User: The target is chorismate mutase from Actinoplanes: MSAETTTKMDQNTGAAEPLAAEEIRAIRERIDEIDQQIIDLWQERARLSQTVGKTRMASGGTRLVLSREREIVERFREALGPDGAQVALMILRAGRGPL

The starting antibody Fv, numbered sequentially along each chain, is: VH: QVQLQESGPGLVKPSETLSLTCTVSGGSISSINVELTWIRQSPGKGLEWIGHIYNGETIYYNPSLKSRLTISIDTSKTQFSLKLSSVTAADTAIYYCVRTDFDSVDTIWGQGTMVTVSS VL: DIQMTQSPSSLSASVGDRVTITCQASQDVLIWVNWYQQKPGKAPKLLIYDADTLETGVPSRFSGSGSGTDFTFTISSLQPEDIATYFCQHVILVPLAFGGGTKVEIK

Modelled complex:
Amino acid sequence: MSAETTTKMDQNTGAAEPLAAEEIRAIRERIDEIDQQIIDLWQERARLSQTVGKTRMASGGTRLVLSREREIVERFREALGPDGAQVALMILRAGRGPL
Amino acid sequence: QVQLQESGPGLVKPSETLSLTCTVSGGSISSINVELTWIRQSPGKGLEWIGHIYNGETIYYNPSLKSRLTISIDTSKTQFSLKLSSVTAADTAIYYCVRTDFDSVDTIWGQGTMVTVSS
Amino acid sequence: DIQMTQSPSSLSASVGDRVTITCQASQDVLIWVNWYQQKPGKAPKLLIYDADTLETGVPSRFSGSGSGTDFTFTISSLQPEDIATYFCQHVILVPLAFGGGTKVEIK
């Protein structure tokens, strides 16, 4: 069973190019790699964020968490649009440990 | 002790510019982690966030008002201001200024000033 | 934009009653909800921040709870001086938004 390949047709022959299917496979492999990197970074960020949260609670003095989280949400919205704000809220929720 | 006081004309004609100033005493207005906010309250829309200045630098506006709205700060007078252009009767409200200090977890409201938009 | 839907719009209760007011956010606001009390002719006063933390000087009969989208404000034993309108507010994303308010009266 051959893989689906319709990215571009050769105008002289009408045959699907084998390279188009290989290019699609390579792109999918790169996307899978990127997805894994996002997962790993998400988990690392969550661990670091929980460490910062525990440190702020132990210090007892500063209420900077809201201003920091609002700044993060705005940064993601600026970079990624309205959906970026939602991504930021999800990342911030993942970073919450016990308070 | 921090205190805030709104000042400005109580009556503004339609299509003109509403201009208010908040004078802050007993506290900084440009320090790190200080937020200066304008809020209004009307019978039809309740409490509505207008916009704020964070760290004396970064200004955010309510998108519904942004095209008509300017918020500014004067650190030498310890004041921050609101200008809302092209007003209509829908802009009639009590206007409050608010200072939040995220370090001391302190939120102080002014008394509010009534602004009526009428011929 | 994130809307805050507050319920009920008004209520009437006796002195000593437990009063419960709710707010629902249209999207996740984590814990970043404030609760305010406004007495007639006065500016709002912050009672609770971070969903459940009492502002300095606020009587312990006031409490808050919740996270995410569902938030609750409670007066454990209503007092005559608690006649006011109460508001929730989320503060995580521009534009910040208030609930519609709950007018609390003594019957």

Advisor: All structures and binding effects discussed here are predictions, not measurements.

User: What happens in the first step, with light L30S, Y49L and V94I?

Advisor: Light L30 rests against target L89, L92, R93 and R96, light Y49 meets target R63, and light V94 has a backbone hydrogen bond to target R77. Predicted binding is reduced, so the start remains the reference. The serine reaches only R96, the new leucine leaves R63, and the isoleucine meets target E74. Light W32 also loses R96, and thinner packing overall may explain the drop.

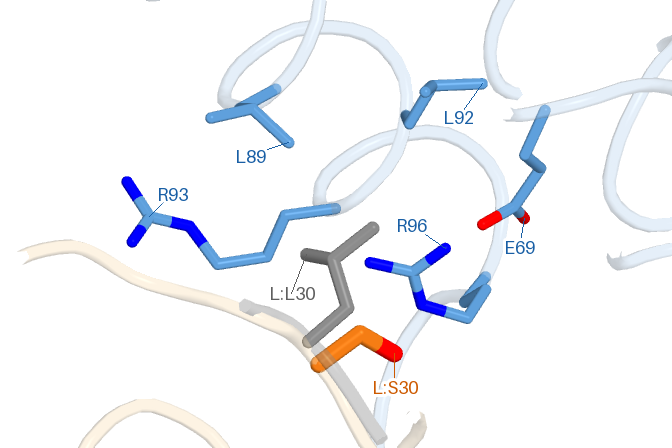
Light L30S is shown with the old side chain gray, the new one orange, and target residues including L89, L92, R93 and R96 blue. The close-ups each come from a single predicted structure, whose polar contacts are dashed; the text counts only contacts that most of the models share.

User: What about light I31K and L96F?

Advisor: The old residues only graze target R96 and R70, respectively. Computed binding goes down sharply. No reliable pose emerges, though lysine near an arginine could be repelled.

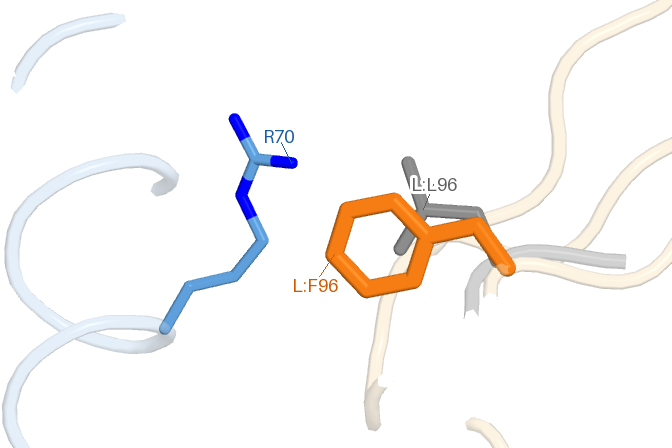
Light L96F is shown with target R70.

User: And light V91E alone?

Advisor: This CDR-L3 valine touches target L66 and has a backbone hydrogen bond to target R70. Predicted binding is improved, making this the reference. Glutamate keeps both contacts and adds a salt bridge to target R63, the likely source of the gain. Heavy F102 also picks up target S67.

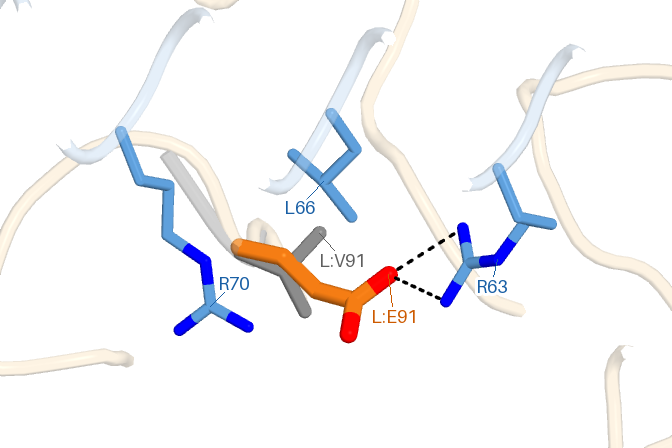
Light V91E is shown with target R63, L66 and R70.

User: What do heavy T100E and light I31P do?

Advisor: The threonine, in CDR-H3, has no stable contact, and the isoleucine, in CDR-L1, brushes target R96. The pair is predicted to bind better and joins the reference. Glutamate forms another salt bridge to target R63, while proline settles against R96. Either swap could account for the gain.

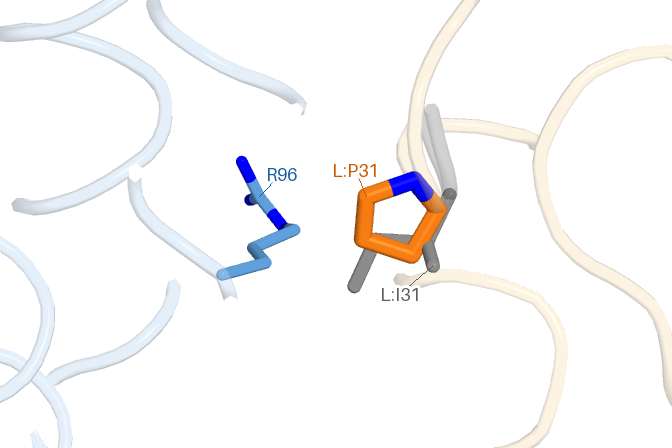
Light I31P is shown with target R96.

User: How about heavy E100N with light E91I and L93M?

Advisor: Both glutamates pair with target R63, light E91 also contacts target L66 and R70, and light L93 lies against target V73 and A85. Predicted binding is greatly reduced. There is no dependable pose, but removing the acids around R63 is a plausible cause.

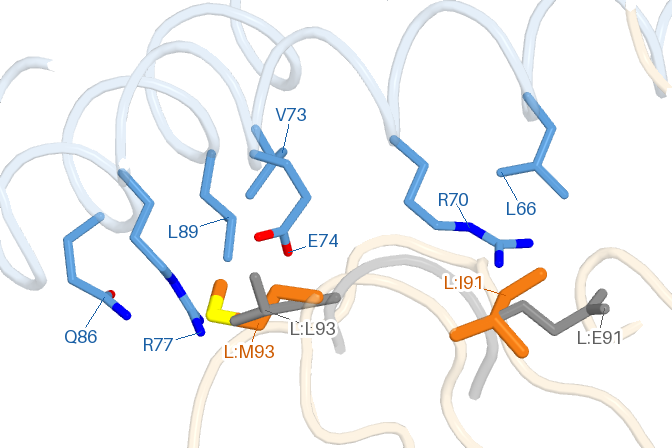
Light L93M and E91I are shown with target residues including L66, R70 and V73.

User: What does heavy E35W do?

Advisor: This CDR-H1 glutamate forms a salt bridge with target R70. The variant is predicted to bind far worse. Its placement is uncertain, but tryptophan removes the charge pairing and may be too bulky here.

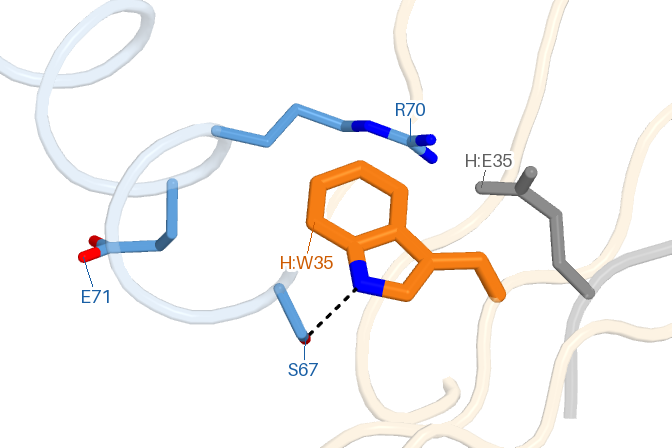
Heavy E35W is shown with target S67, R70 and E71.

User: And heavy Y60R with light D28T and I92Y?

Advisor: Heavy Y60 touches target E74, light D28 pairs with target R93, and light I92 nestles among target E69, R70, V73 and L89. Computed binding goes down steeply. Arginine gains salt bridges to target E71 and E78, but threonine loses R93 and the new tyrosine keeps only L89. Light Q27 and L30 also lose contacts, so the light-chain losses probably outweigh the new bridges.

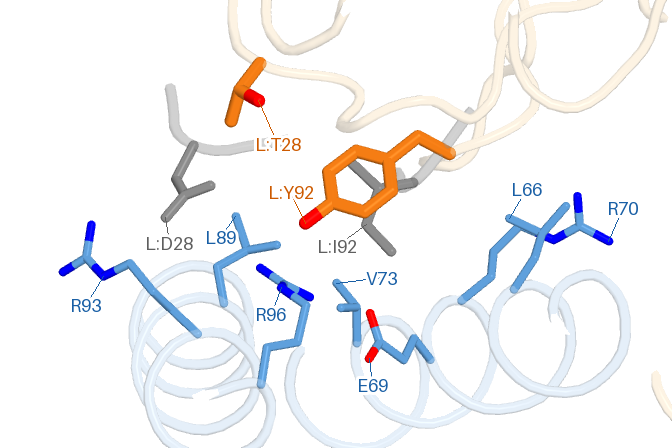
Light I92Y and D28T are shown with target residues including V73, L89 and R93.

User: What follows from light Y49Q, V94N and L96E?

Advisor: The framework tyrosine lies against target R63, the valine has its backbone hydrogen bond to target R77, and the leucine skims target R70. Computed binding goes up, and all three swaps enter the reference. Glutamine keeps the R63 contact, asparagine has no steady partner, and glutamate forms a salt bridge with R70. That bridge may more than repay the lost hydrogen bonds, including light E91's to R70, though this step does not isolate it.

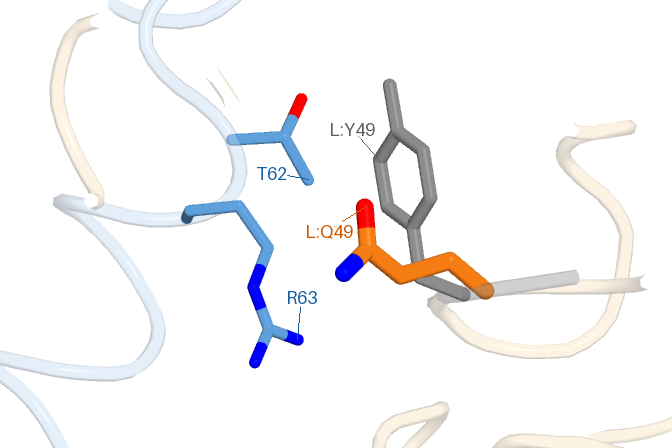
Light Y49Q is shown with target T62 and R63.

User: What about light I92E?

Advisor: The isoleucine sits among target E69, R70, V73 and L89. Predicted binding is strongly reduced. No trustworthy pose is available, but an acid probably suits neither the hydrophobic V73 and L89 nor the negative E69.

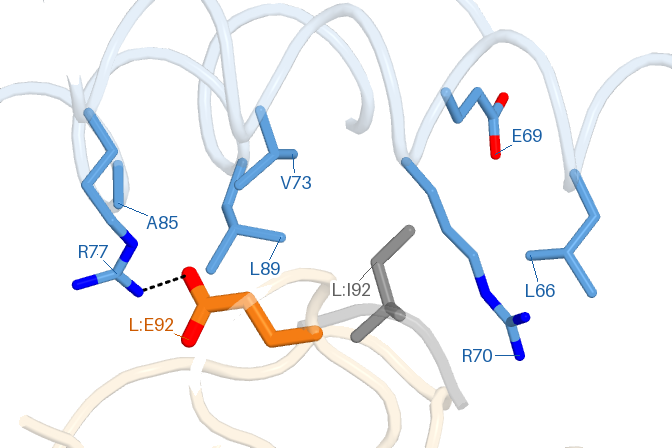
Light I92E is shown with target residues including E69, R70, V73 and L89.

User: And heavy Y60L and F102N with light E96Q?

Advisor: Heavy Y60 meets target E74, heavy F102 covers target R63, S67 and R70, and light E96 pairs with R70. This design is predicted to bind worse. Leucine loses E74, asparagine keeps R63 and hydrogen-bonds to S67, and glutamine scarcely reaches R70. A looser hold on R70 is a likely contributor.

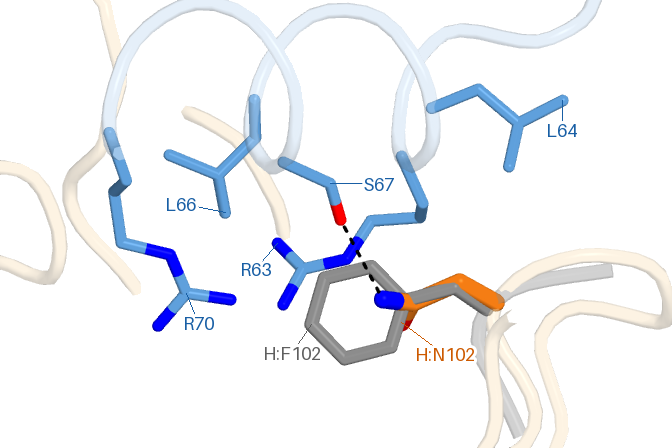
Heavy F102N is shown with target residues including R63, S67 and R70.

User: What happens with heavy E100N plus light Q49Y and E91I?

Advisor: All three old residues contact target R63, the glutamates through salt bridges. Computed binding goes down a long way. Tyrosine still touches R63, and isoleucine contacts target L66 and R70, but both bridges are gone. This supports the idea that R63 favors charge pairing over packing alone.

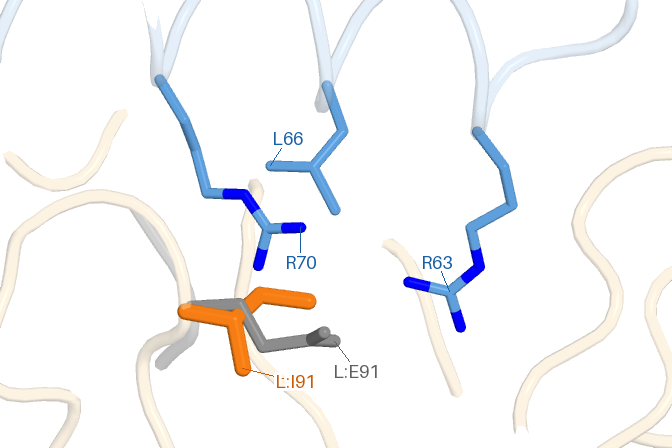
Light E91I is shown with target R63, L66 and R70.

User: How do heavy E100Q with light P31L and I92F fare?

Advisor: The glutamate pairs with target R63, the proline now only grazes target R96, and the isoleucine contacts target E69, R70, V73 and L89. Predicted binding is much reduced. Glutamine and leucine make only faint contact, while phenylalanine trades E69 and R70 for target L92. The lost bridge and the shifted packing could both matter.

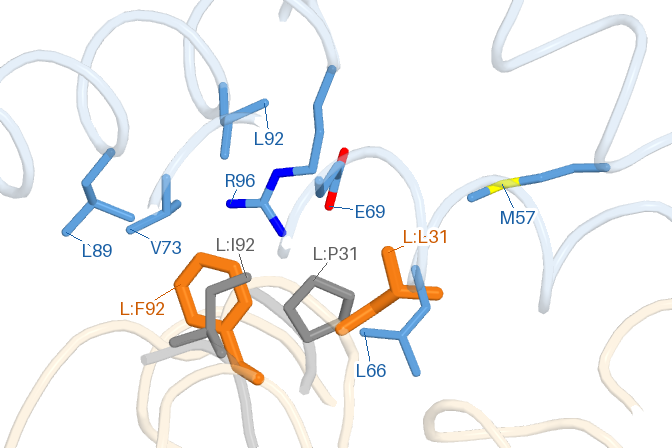
Light I92F and P31L are shown with target residues including V73, L89, L92 and R96.

User: What about heavy F102D and light W32M?

Advisor: The phenylalanine covers target R63, S67 and R70. The tryptophan spans target T62, V65, L66 and E69, hydrogen-bonding to E69. The pair is predicted to bind much worse. The pose is unresolved, so loss of broad aromatic packing is only a likely explanation.

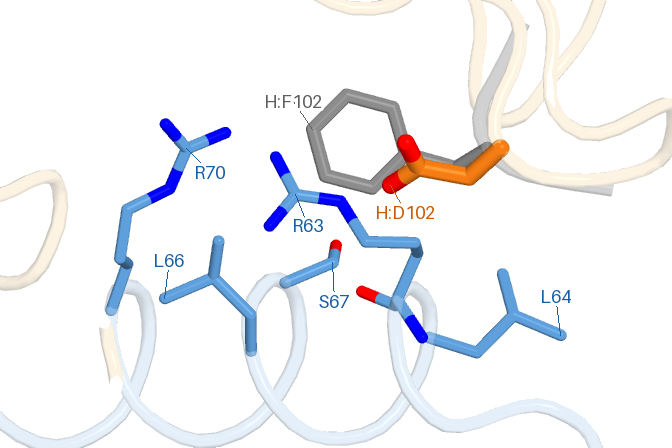
Heavy F102D is laid onto the earlier design's pose, with target residues including R63, S67 and R70.

User: And heavy Y54F with light W32R?

Advisor: The CDR-H2 tyrosine hydrogen-bonds to target S67, and the tryptophan covers the patch around target V65 and L66. Computed binding goes down substantially. Phenylalanine touches S67 and target E71 but cannot make that hydrogen bond. Arginine keeps L66 and pairs with target E69, yet covers less surface and sits near the positive target R96. Any of these changes may contribute.

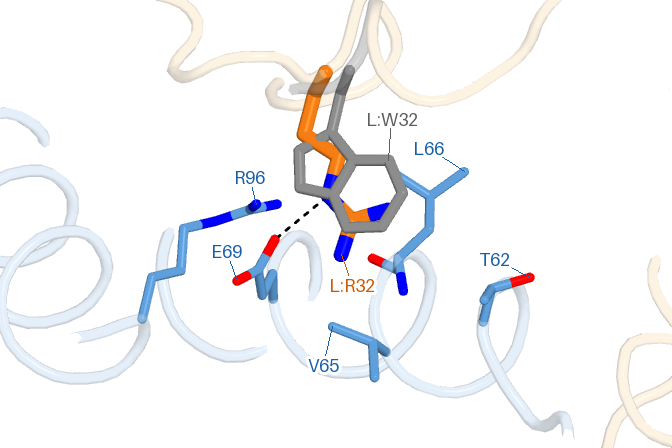
Light W32R is shown with target T62, V65, L66, E69 and R96.

User: What do heavy Y60D and light L93N do?

Advisor: The tyrosine leans on target E74, and the leucine now just brushes target V73 and A85. Predicted binding is severely reduced. Without a reliable pose, contacts cannot explain this, although aspartate might repel E74.

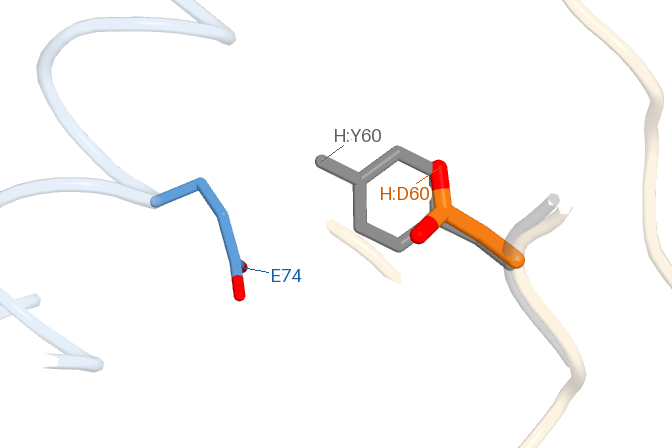
Heavy Y60D is laid onto the earlier design's pose, with target E74.

User: What about heavy F102Q alone?

Advisor: The ring lies across target R63, S67 and R70. With glutamine, the design is predicted to bind far worse. No clear pose results, but this single swap suggests that a flexible polar side chain cannot replace the ring's packing.

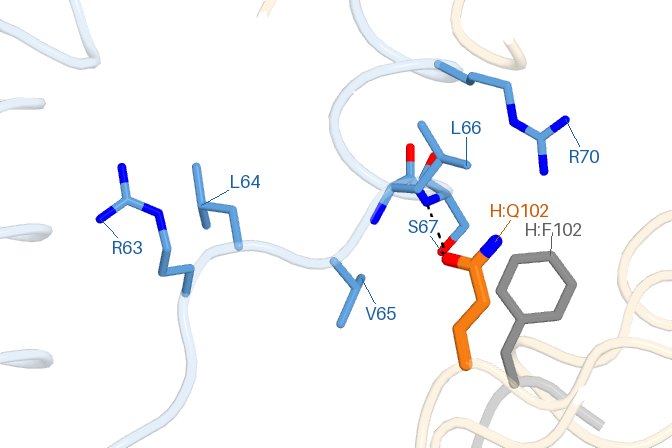
Heavy F102Q is shown with target residues including R63, S67 and R70.

User: And heavy Y60N with light Q27H?

Advisor: The tyrosine touches target E74, and the glutamine hydrogen-bonds to target Q86. Predicted binding is essentially unchanged, and the reference stays. Asparagine loses E74, while histidine rests against Q86, suggesting that neither original interaction is essential.

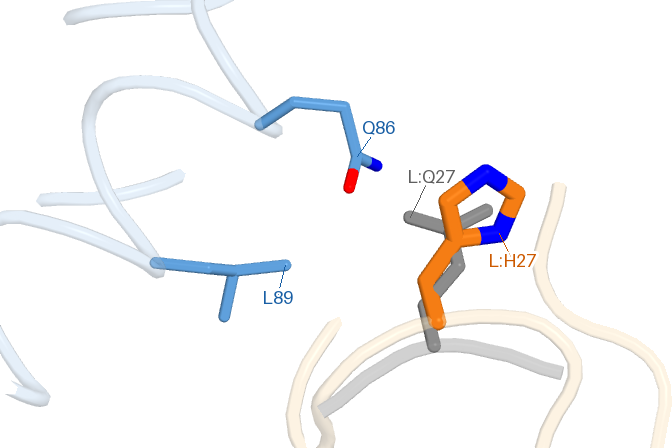
Light Q27H is shown with target Q86 and L89.

User: Which design comes out best, and what does this target want?

Advisor: The best carries heavy T100E and light I31P, Y49Q, V91E, V94N and L96E. It is predicted to bind far better than the start, with moderate confidence in the modelled interface.

Its sequence is: VH: QVQLQESGPGLVKPSETLSLTCTVSGGSISSINVELTWIRQSPGKGLEWIGHIYNGETIYYNPSLKSRLTISIDTSKTQFSLKLSSVTAADTAIYYCVREDFDSVDTIWGQGTMVTVSS VL: DIQMTQSPSSLSASVGDRVTITCQASQDVLPWVNWYQQKPGKAPKLLIQDADTLETGVPSRFSGSGSGTDFTFTISSLQPEDIATYFCQHEILNPEAFGGGTKVEIK

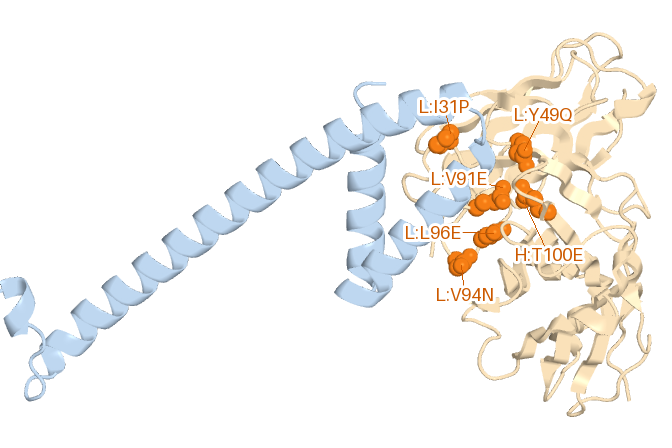
The whole final complex is shown with the target pale blue, the binder pale orange, and side chains that differ from the start as orange spheres.

The predictions favor acids around target R63 and R70. Heavy E100, light D50 and light E91 pair with R63, while heavy E35 and light E96 pair with R70. Single swaps support light E91 and heavy E35 most directly.

They also favor keeping hydrophobic packing beside those charges: an aromatic ring at heavy 102, isoleucine at light 92 against target V73 and L89, and, on evidence from combined swaps, tryptophan at light 32 and leucine at light 30.

They disfavor neutralizing the acids at heavy 35, heavy 100 and light 91, or putting polar residues in those packing positions. Negative charge appears useful only where it fits, since designs with an acid at light 92, heavy 102 or heavy 60 are all predicted to bind far worse, though only the light 92 swap is seen alone.